# Reshaping a minibinder against a putative phage protein

The target, a putative phage protein or possibly one domain of it: MAEITEINRACNLVMTLSEGKQLFAEPLDIELFRRFYRPLALVWGQLSNEGLIGPAGEAIAWYLLRDNVSKLISAQEAEAIEAEIRSSVWLLVPSSSGFSRILLHQALGNGKITEEEKDEVMNSLVYFIAASAIERGERRSEILKLMSHGNLGLTSQGFTDWSASQAILPKAENGKAATS

The starting binder, 94 residues long: MDIDFRNLGRADLLDVLRDLARNGTYGEALAFVRRLLRMIRDQARGYYDDYDDDDDRRYRRFYREDYRRFIRDQFGMTAREFIRLLNRLLRRHL

Folding the sequences together gives this model.
């Protein structure tokens, strides 16, 4: 069914992290989807069959990917997915002039994300990428709506527009205080 | 299984997690975590999980609040603290 809502058309994940950091992720493009479909479908199938769609699945999707290594997927497949996440997911980090933006792999390498945050980030991202890649139509929209809770949110904006709106909001109200 | 998840308090949870960290495999630890999360989902769901075509933001927020409330009542910690505890267990085996 080709029912289109704002969430169905542009459904990007945002995460609020410690110290005002924000993370932005998009679903995989079609070439990367084709490359990673099998391992993502495996993880998603496991979550779906066990009834763990929702906050529970968000907490363990990356651990499930890892558990399948040397059983049902290769280490190379798992690493390729993780590497793509690290190189395509953006963070906004507060600075004295608003926000600076870096990729997740830079944030991990610089210690901007704690080890505990890393696990939460990776599990939520693997879940989001699997759900957005494998599910279709109304079911996809319903499942992604469930991710809007706690420090997770959804936006229809692309990264450029979304990041610009974040910089304007802190500056429009109390910019210097918001960037401390 | 001998564990009654509905009566599993904070101290019991920590004891089980410690035992899994010392004596369990990654697969065993993850299986326990999956089972624990399923129980929490079932106990926290006091609201019909709706496939409704209408966009009901309040339904999604209510579902999240039941999850948090259960973890706080049952284990005396926030949902984020709870997830971080599980992450520490599983990271030891990665």
């Amino acid at each position: 069914m080709a029912e289109i809502t704002e969430i169905n058309r542009a459904c990007n994940l945002v995460m609020t992290l410690s110290e005002g950091k924000q993370l932005f992720a998009e679903p995989l493009d079609i070439e990367l989807f084709r490359r990673f479909y099998r391992p993502l479908a495996l993880v998603w199938g496991q979550l779906s069959n066990e009834g763990l769609i929702g906050p529970a699945g968000e907490a363990i999707a990356w651990y499930l990917l890892r558990d399948n290594v040397s059983k049902l997927i290769s280490a190379q497949e798992a690493e390729a997915i993780e590497a793509e996440i690290r190189s395509s997911v953006w963070l906004l980090v507060p600075s004295s002039s608003g926000f600076s933006r870096i990729l997740l792999h830079q944030a991990l390498g610089n210690g901007k994300i704690t080890e505990e945050e890393k696990d939460e980030v990776m599990n939520s991202l693997v879940y989001f990428i699997a759900a957005s890649a494998i599910e279709r139509g109304e079911r996809r929209s319903e499942i992604l709506k469930l991710m809007s809770h706690g420090n997770l949110g959804l936006t229809s904006q692309g990264f450029t527009d979304w990041s610009a709106s974040q910089a304007i909001l802190p500056k429009a109200e109390n910019g210097k205080a918001a960037t401390s | 299984m001998d564990i009654d998840f509905r009566n599993l308090g904070r101290a019991d949870l920590l004891d089980v997690l410690r035992d899994l960290a010392r004596n369990g495999t990654y697969g065993e630890a993850l299986a326990f975590v999956r089972r624990l999360l399923r129980m929490i989902r079932d106990q926290a769901r006091g609201y019909y999980d709706d496939y409704d075509d209408d966009d009901d933001r309040r339904y999604r927020r209510f579902y999240r609040e039941d999850y948090r409330r259960f973890i706080r009542d049952q284990f005396g910690m926030t949902a984020r603290e709870f997830i971080r505890l599980l992450n520490r267990l599983l990271r030891r085996h990665l």

The site centred on the target's helical stretch from P55 to D67, flanked by E50, an acidic patch at E116, D119 and E120, and a corner around L146 and H149. The binder met it with helices 2, 3 and 4. Each round altered the baseline, the best design so far. All structures and effects described here are a model's predictions, plausible but never checked by experiment.

## The rim and helix 2

Binding after the first round's changes, R41Q, R64L, R88Y and L90Y, was predicted to be weaker. The binder's R41 and R64 had hydrogen-bonded to the target backbone at G51 and S148, and its L90 had rested on target Y63. The variant had no reliable pose, leaving the cause open.

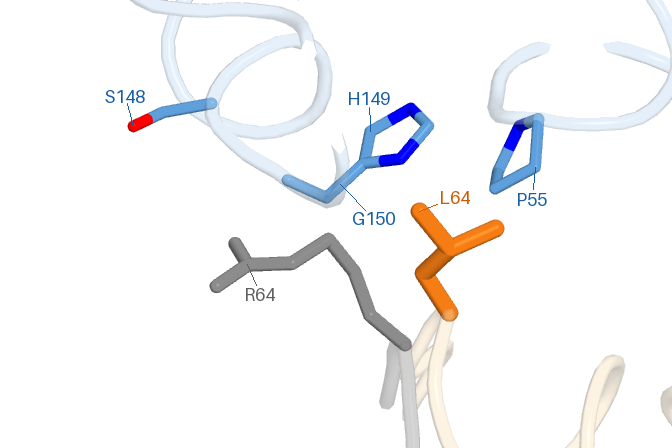
R64L overlaid on the earlier pose near target P55, S148 and H149, with the old side chain gray, the new one orange and target residues blue. Each close-up shows one of several predicted models, with close polar atoms joined by dashes; the text follows the consensus of the predictions, so the two can differ.

Round 2 brought L30Y, L37E, D55L and Y59E: predicted binding deteriorated against the baseline, and no dependable pose emerged. The binder's L30 had lain against target Y63, L64 and D67, and its L37 against target A56 and I60. Extra bulk or charge on this largely nonpolar surface may have been costly.

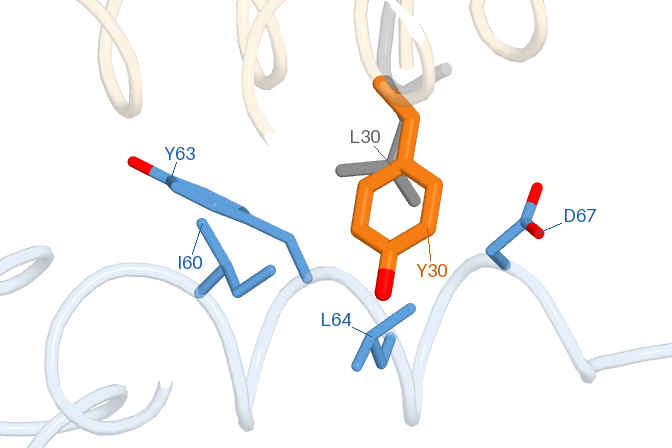
L30Y overlaid on the earlier pose, beside target I60, Y63, L64 and D67.

With Y26F and R34M in round 3, modelled binding improved greatly. The binder's F26 gave up a hydrogen bond to the backbone of target Y63 but packed against that residue and D67. Its M34 traded a salt bridge with target E50 for packing across E50, L52, I60 and L64. A flexible, nonpolar side chain probably suited that patch better than arginine, though neither change was tested alone. The pair entered the baseline.

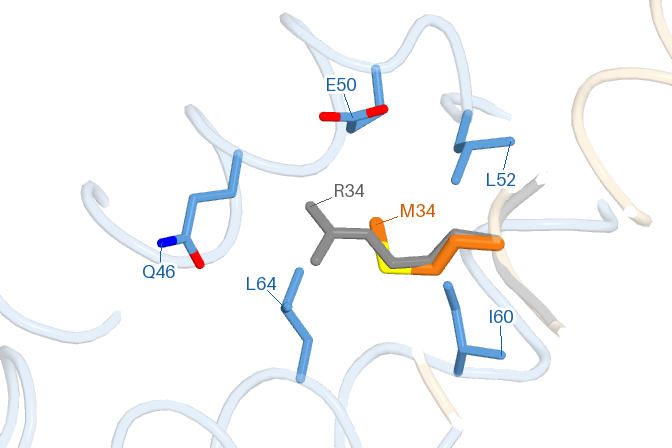
R34M among target E50, L52, I60 and L64.

## Helix 4 and the acidic patch

Applied in round 4, R64K, N87D, R88Y and L90Q were predicted to be highly detrimental to binding. The binder's N87 had hydrogen-bonded to target Y63 and touched D119, so aspartate there could have set acid against acid. The binder also lost R88, which had paired with target E116, and the nonpolar L90. With no trustworthy pose, these remained suspicions.

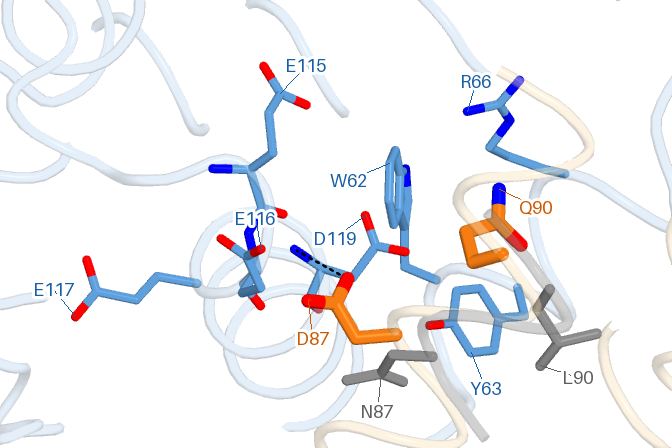
N87D and L90Q near target Y63, R66, E116 and D119.

Under R84Y and R88M, in round 5, the computed interaction was strongly disfavoured, again without a settled pose. Both binder arginines had contacted target E116, R88 through a salt bridge. Replacing both with bulky neutral residues plausibly left helix 4 a poor match for the acidic patch.

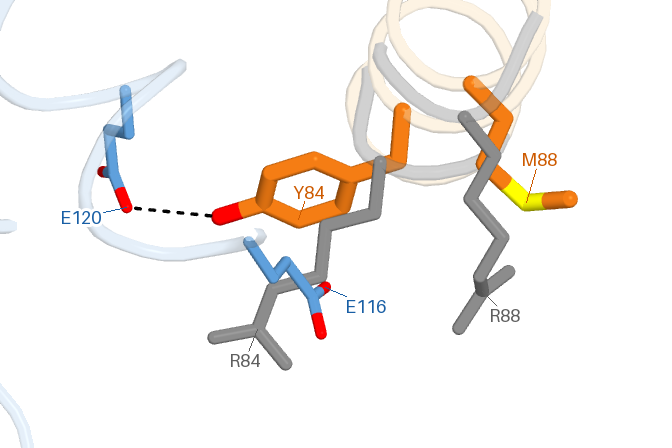
R84Y and R88M opposite target E116 and E120.

Binding after R64I and N87I, in round 6, was expected to be weaker. The binder's I87 touched target Y63, D119 and E120 but could not hydrogen-bond to Y63. Its I64 kept target P55, but lost H149 and a hydrogen bond to the L146 backbone. New packing elsewhere apparently did not make up for the losses.

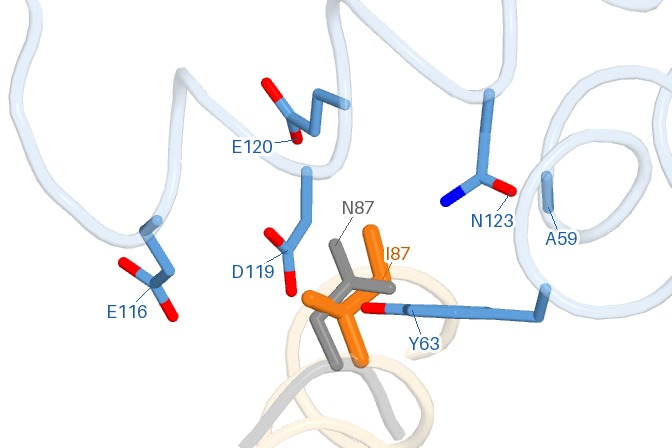
N87I beside target Y63, D119 and E120.

Round 7 introduced R68E and N87Q: predicted binding improved over the baseline. Longer than asparagine by one methylene, the binder's Q87 reached the backbone of target A59, while its own backbone hydrogen-bonded to target Y63. The binder's E68 lost arginine's hydrogen bond to target H149 and made no lasting contact. Glutamine therefore seemed the likelier contributor, and both changes were kept.

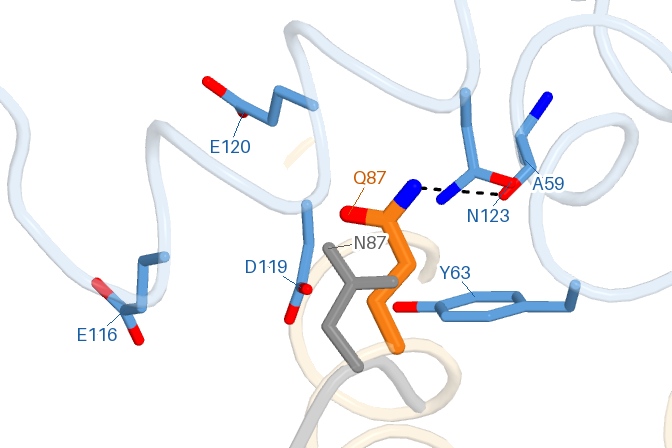
N87Q among target A59, Y63, D119 and E120.

## Around target E50 and P55

With R38E and Y67A in round 8, modelled binding worsened. The binder's R38 had formed a salt bridge with target E50, and glutamate put a like charge there instead. Alanine at binder position 67 no longer reached target P55, and the binder's M34 slipped off target I60. Repulsion and lost packing could both have contributed.

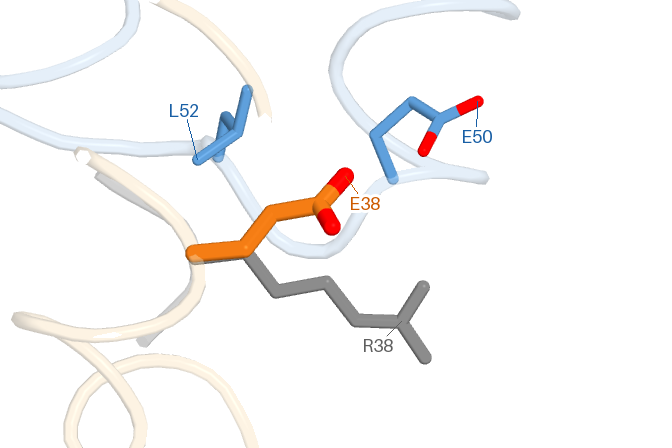
R38E next to target E50 and L52.

Applied in round 9, L37N, R60A, R64K and R88S were predicted to be roughly neutral. The binder's N37 kept target A56 but lost I60, which the binder's L30 picked up. Its K64 still lay against target H149, and position 60 still only grazed target L146. Serine at binder position 88 gave up the salt bridge to target E116, so that bridge appeared dispensable here.

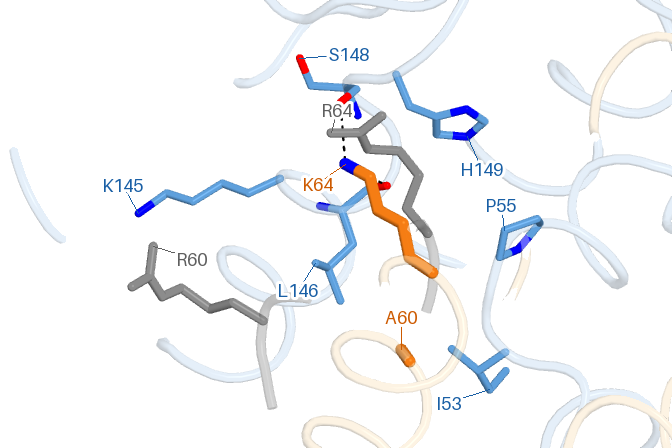
R64K and R60A near target P55, L146 and H149.

## Around target Y63 and its neighbours

Under round 10's F26W, G27K, L30I and Q87A, the computed interaction was heavily disfavoured, and the pose became uncertain. The binder's F26, L30 and Q87 had all touched target Y63. A larger ring, altered branching and the loss of glutamine's side-chain hydrogen bond may together have spoiled that fit.

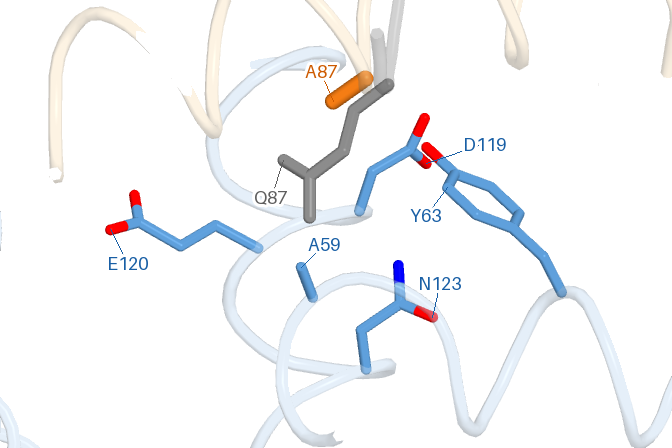
Q87A near target A59, Y63 and D119.

Binding after F26N and R91I, in round 11, was predicted to be much weaker, with no credible pose. Asparagine removed the binder's ring from target Y63 and D67. Isoleucine replaced an arginine that had hydrogen-bonded to the target's E115 backbone and formed a salt bridge with D119. The two effects could not be separated.

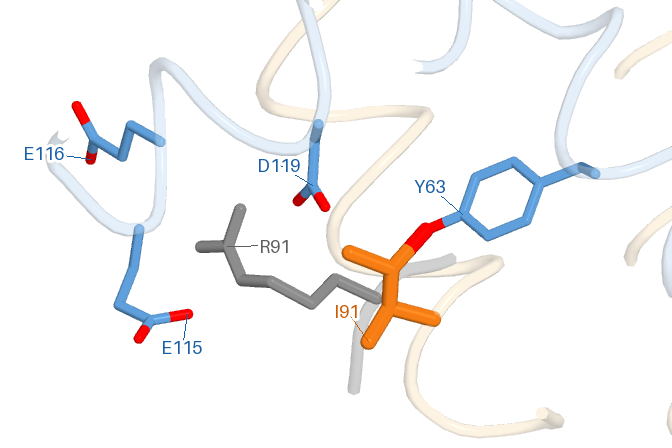
R91I beside target E115, E116 and D119.

Round 12 tested Y67F and R84E: modelled binding held about level with the baseline, which stayed in place. The binder's F67 still covered target P55, suggesting the hydroxyl mattered little. Its E84 lost salt bridges to target E116 and E120, and the contacts did not explain why this charge reversal was tolerated.

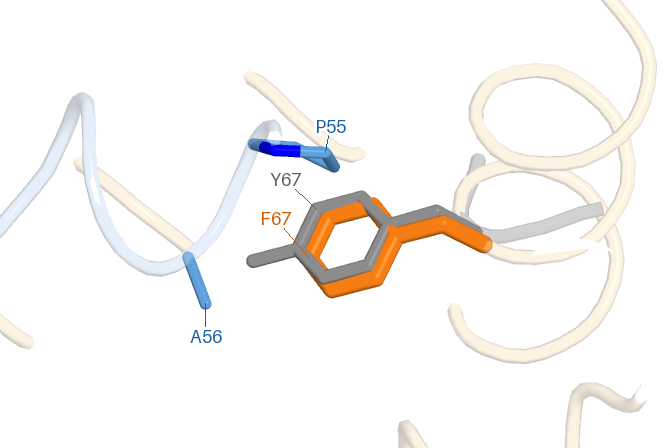
Y67F beside target P55 and A56.

With R41I, Y67F, R91M and L94E in round 13, predicted binding roughly held, and the baseline stood. The binder's M91 lost arginine's polar bonds but still lay along target E115 and D119, while its E94 exchanged packing on target W62, Y63 and R66 for a salt bridge with R66. Its I41 moved from target G51 to P55, which F67 now only brushed. Gains and losses may have cancelled.

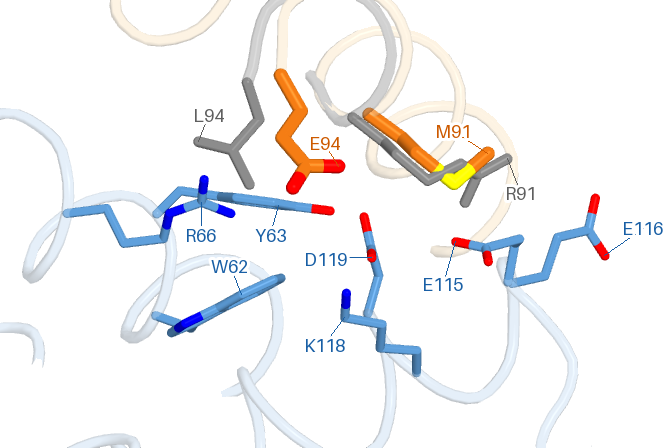
R91M and L94E near target W62, R66, E115 and D119.

Applied in round 14, R88K and L90D were predicted to be severely detrimental, leaving no convincing pose. Lysine preserved the charge facing target E116, where even serine had been tolerated. Suspicion thus fell on binder position 90, where aspartate replaced a leucine that had sat against target Y63.

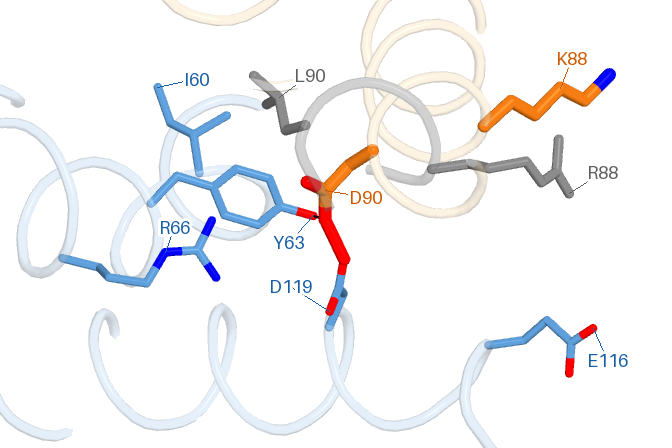
L90D and R88K near target Y63, E116 and D119.

## Helix 3 and the L146 corner

Under R18A, R60T, R64L and I83T, in round 15, the computed interaction was favoured, and all four were carried forward. The binder's T60 settled against target L146, which arginine had only skimmed, and its L64 spanned target P55 and H149. Its T83 kept the contact with target A59, and A18 made no steady contact. Closer packing at this corner may explain the gain, although R64L had also been part of round 1's weaker variant.

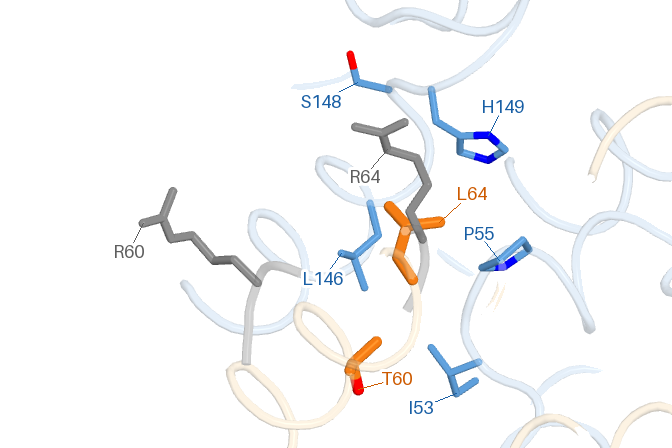
R64L and R60T near target P55, L146 and H149.

## What the target wants

The best design came from round 15, with a confidently modelled interface and far better predicted binding than the start: MDIDFRNLGRADLLDVLADLARNGTFGEALAFVMRLLRMIRDQARGYYDDYDDDDDRRYTRFYLEDYERFIRDQFGMTAREFTRLLQRLLRRHL

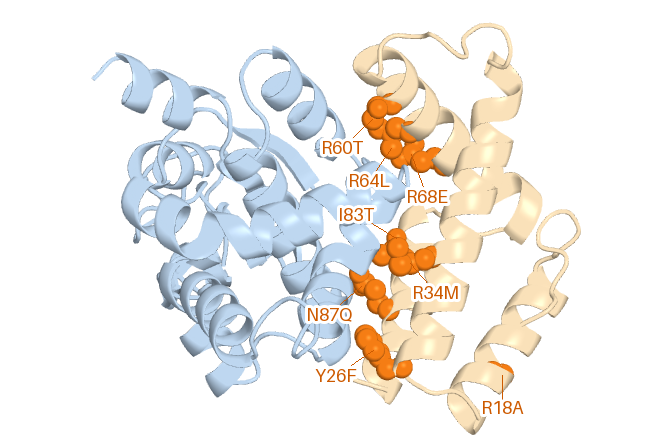
The final complex, with the target pale blue, the binder pale orange and side chains that differ from the start as orange spheres.

The predictions favour a binder that surrounds target Y63 and its helix with well-fitted, mostly nonpolar side chains: phenylalanine at binder position 26, leucine at 30 and 90, and methionine at 34. Binder position 87 seems to want a neutral hydrogen-bonding residue, preferably glutamine. On the binder's helix 3, they favour a ring at 67 over target P55, with threonine at 60 and leucine at 64 against target L146 and H149.

They also favour keeping the binder's R38 opposite target E50. The binder's arginines at 84, 88 and 91 suit the acidic patch, yet each was replaceable in some variant. The changes to avoid are acids at binder positions 37, 38, 87 and 90, losing the arginines at 84 and 88 together, and departures from F26, L30 or L90. Since changes always came in groups, these preferences remain inferences.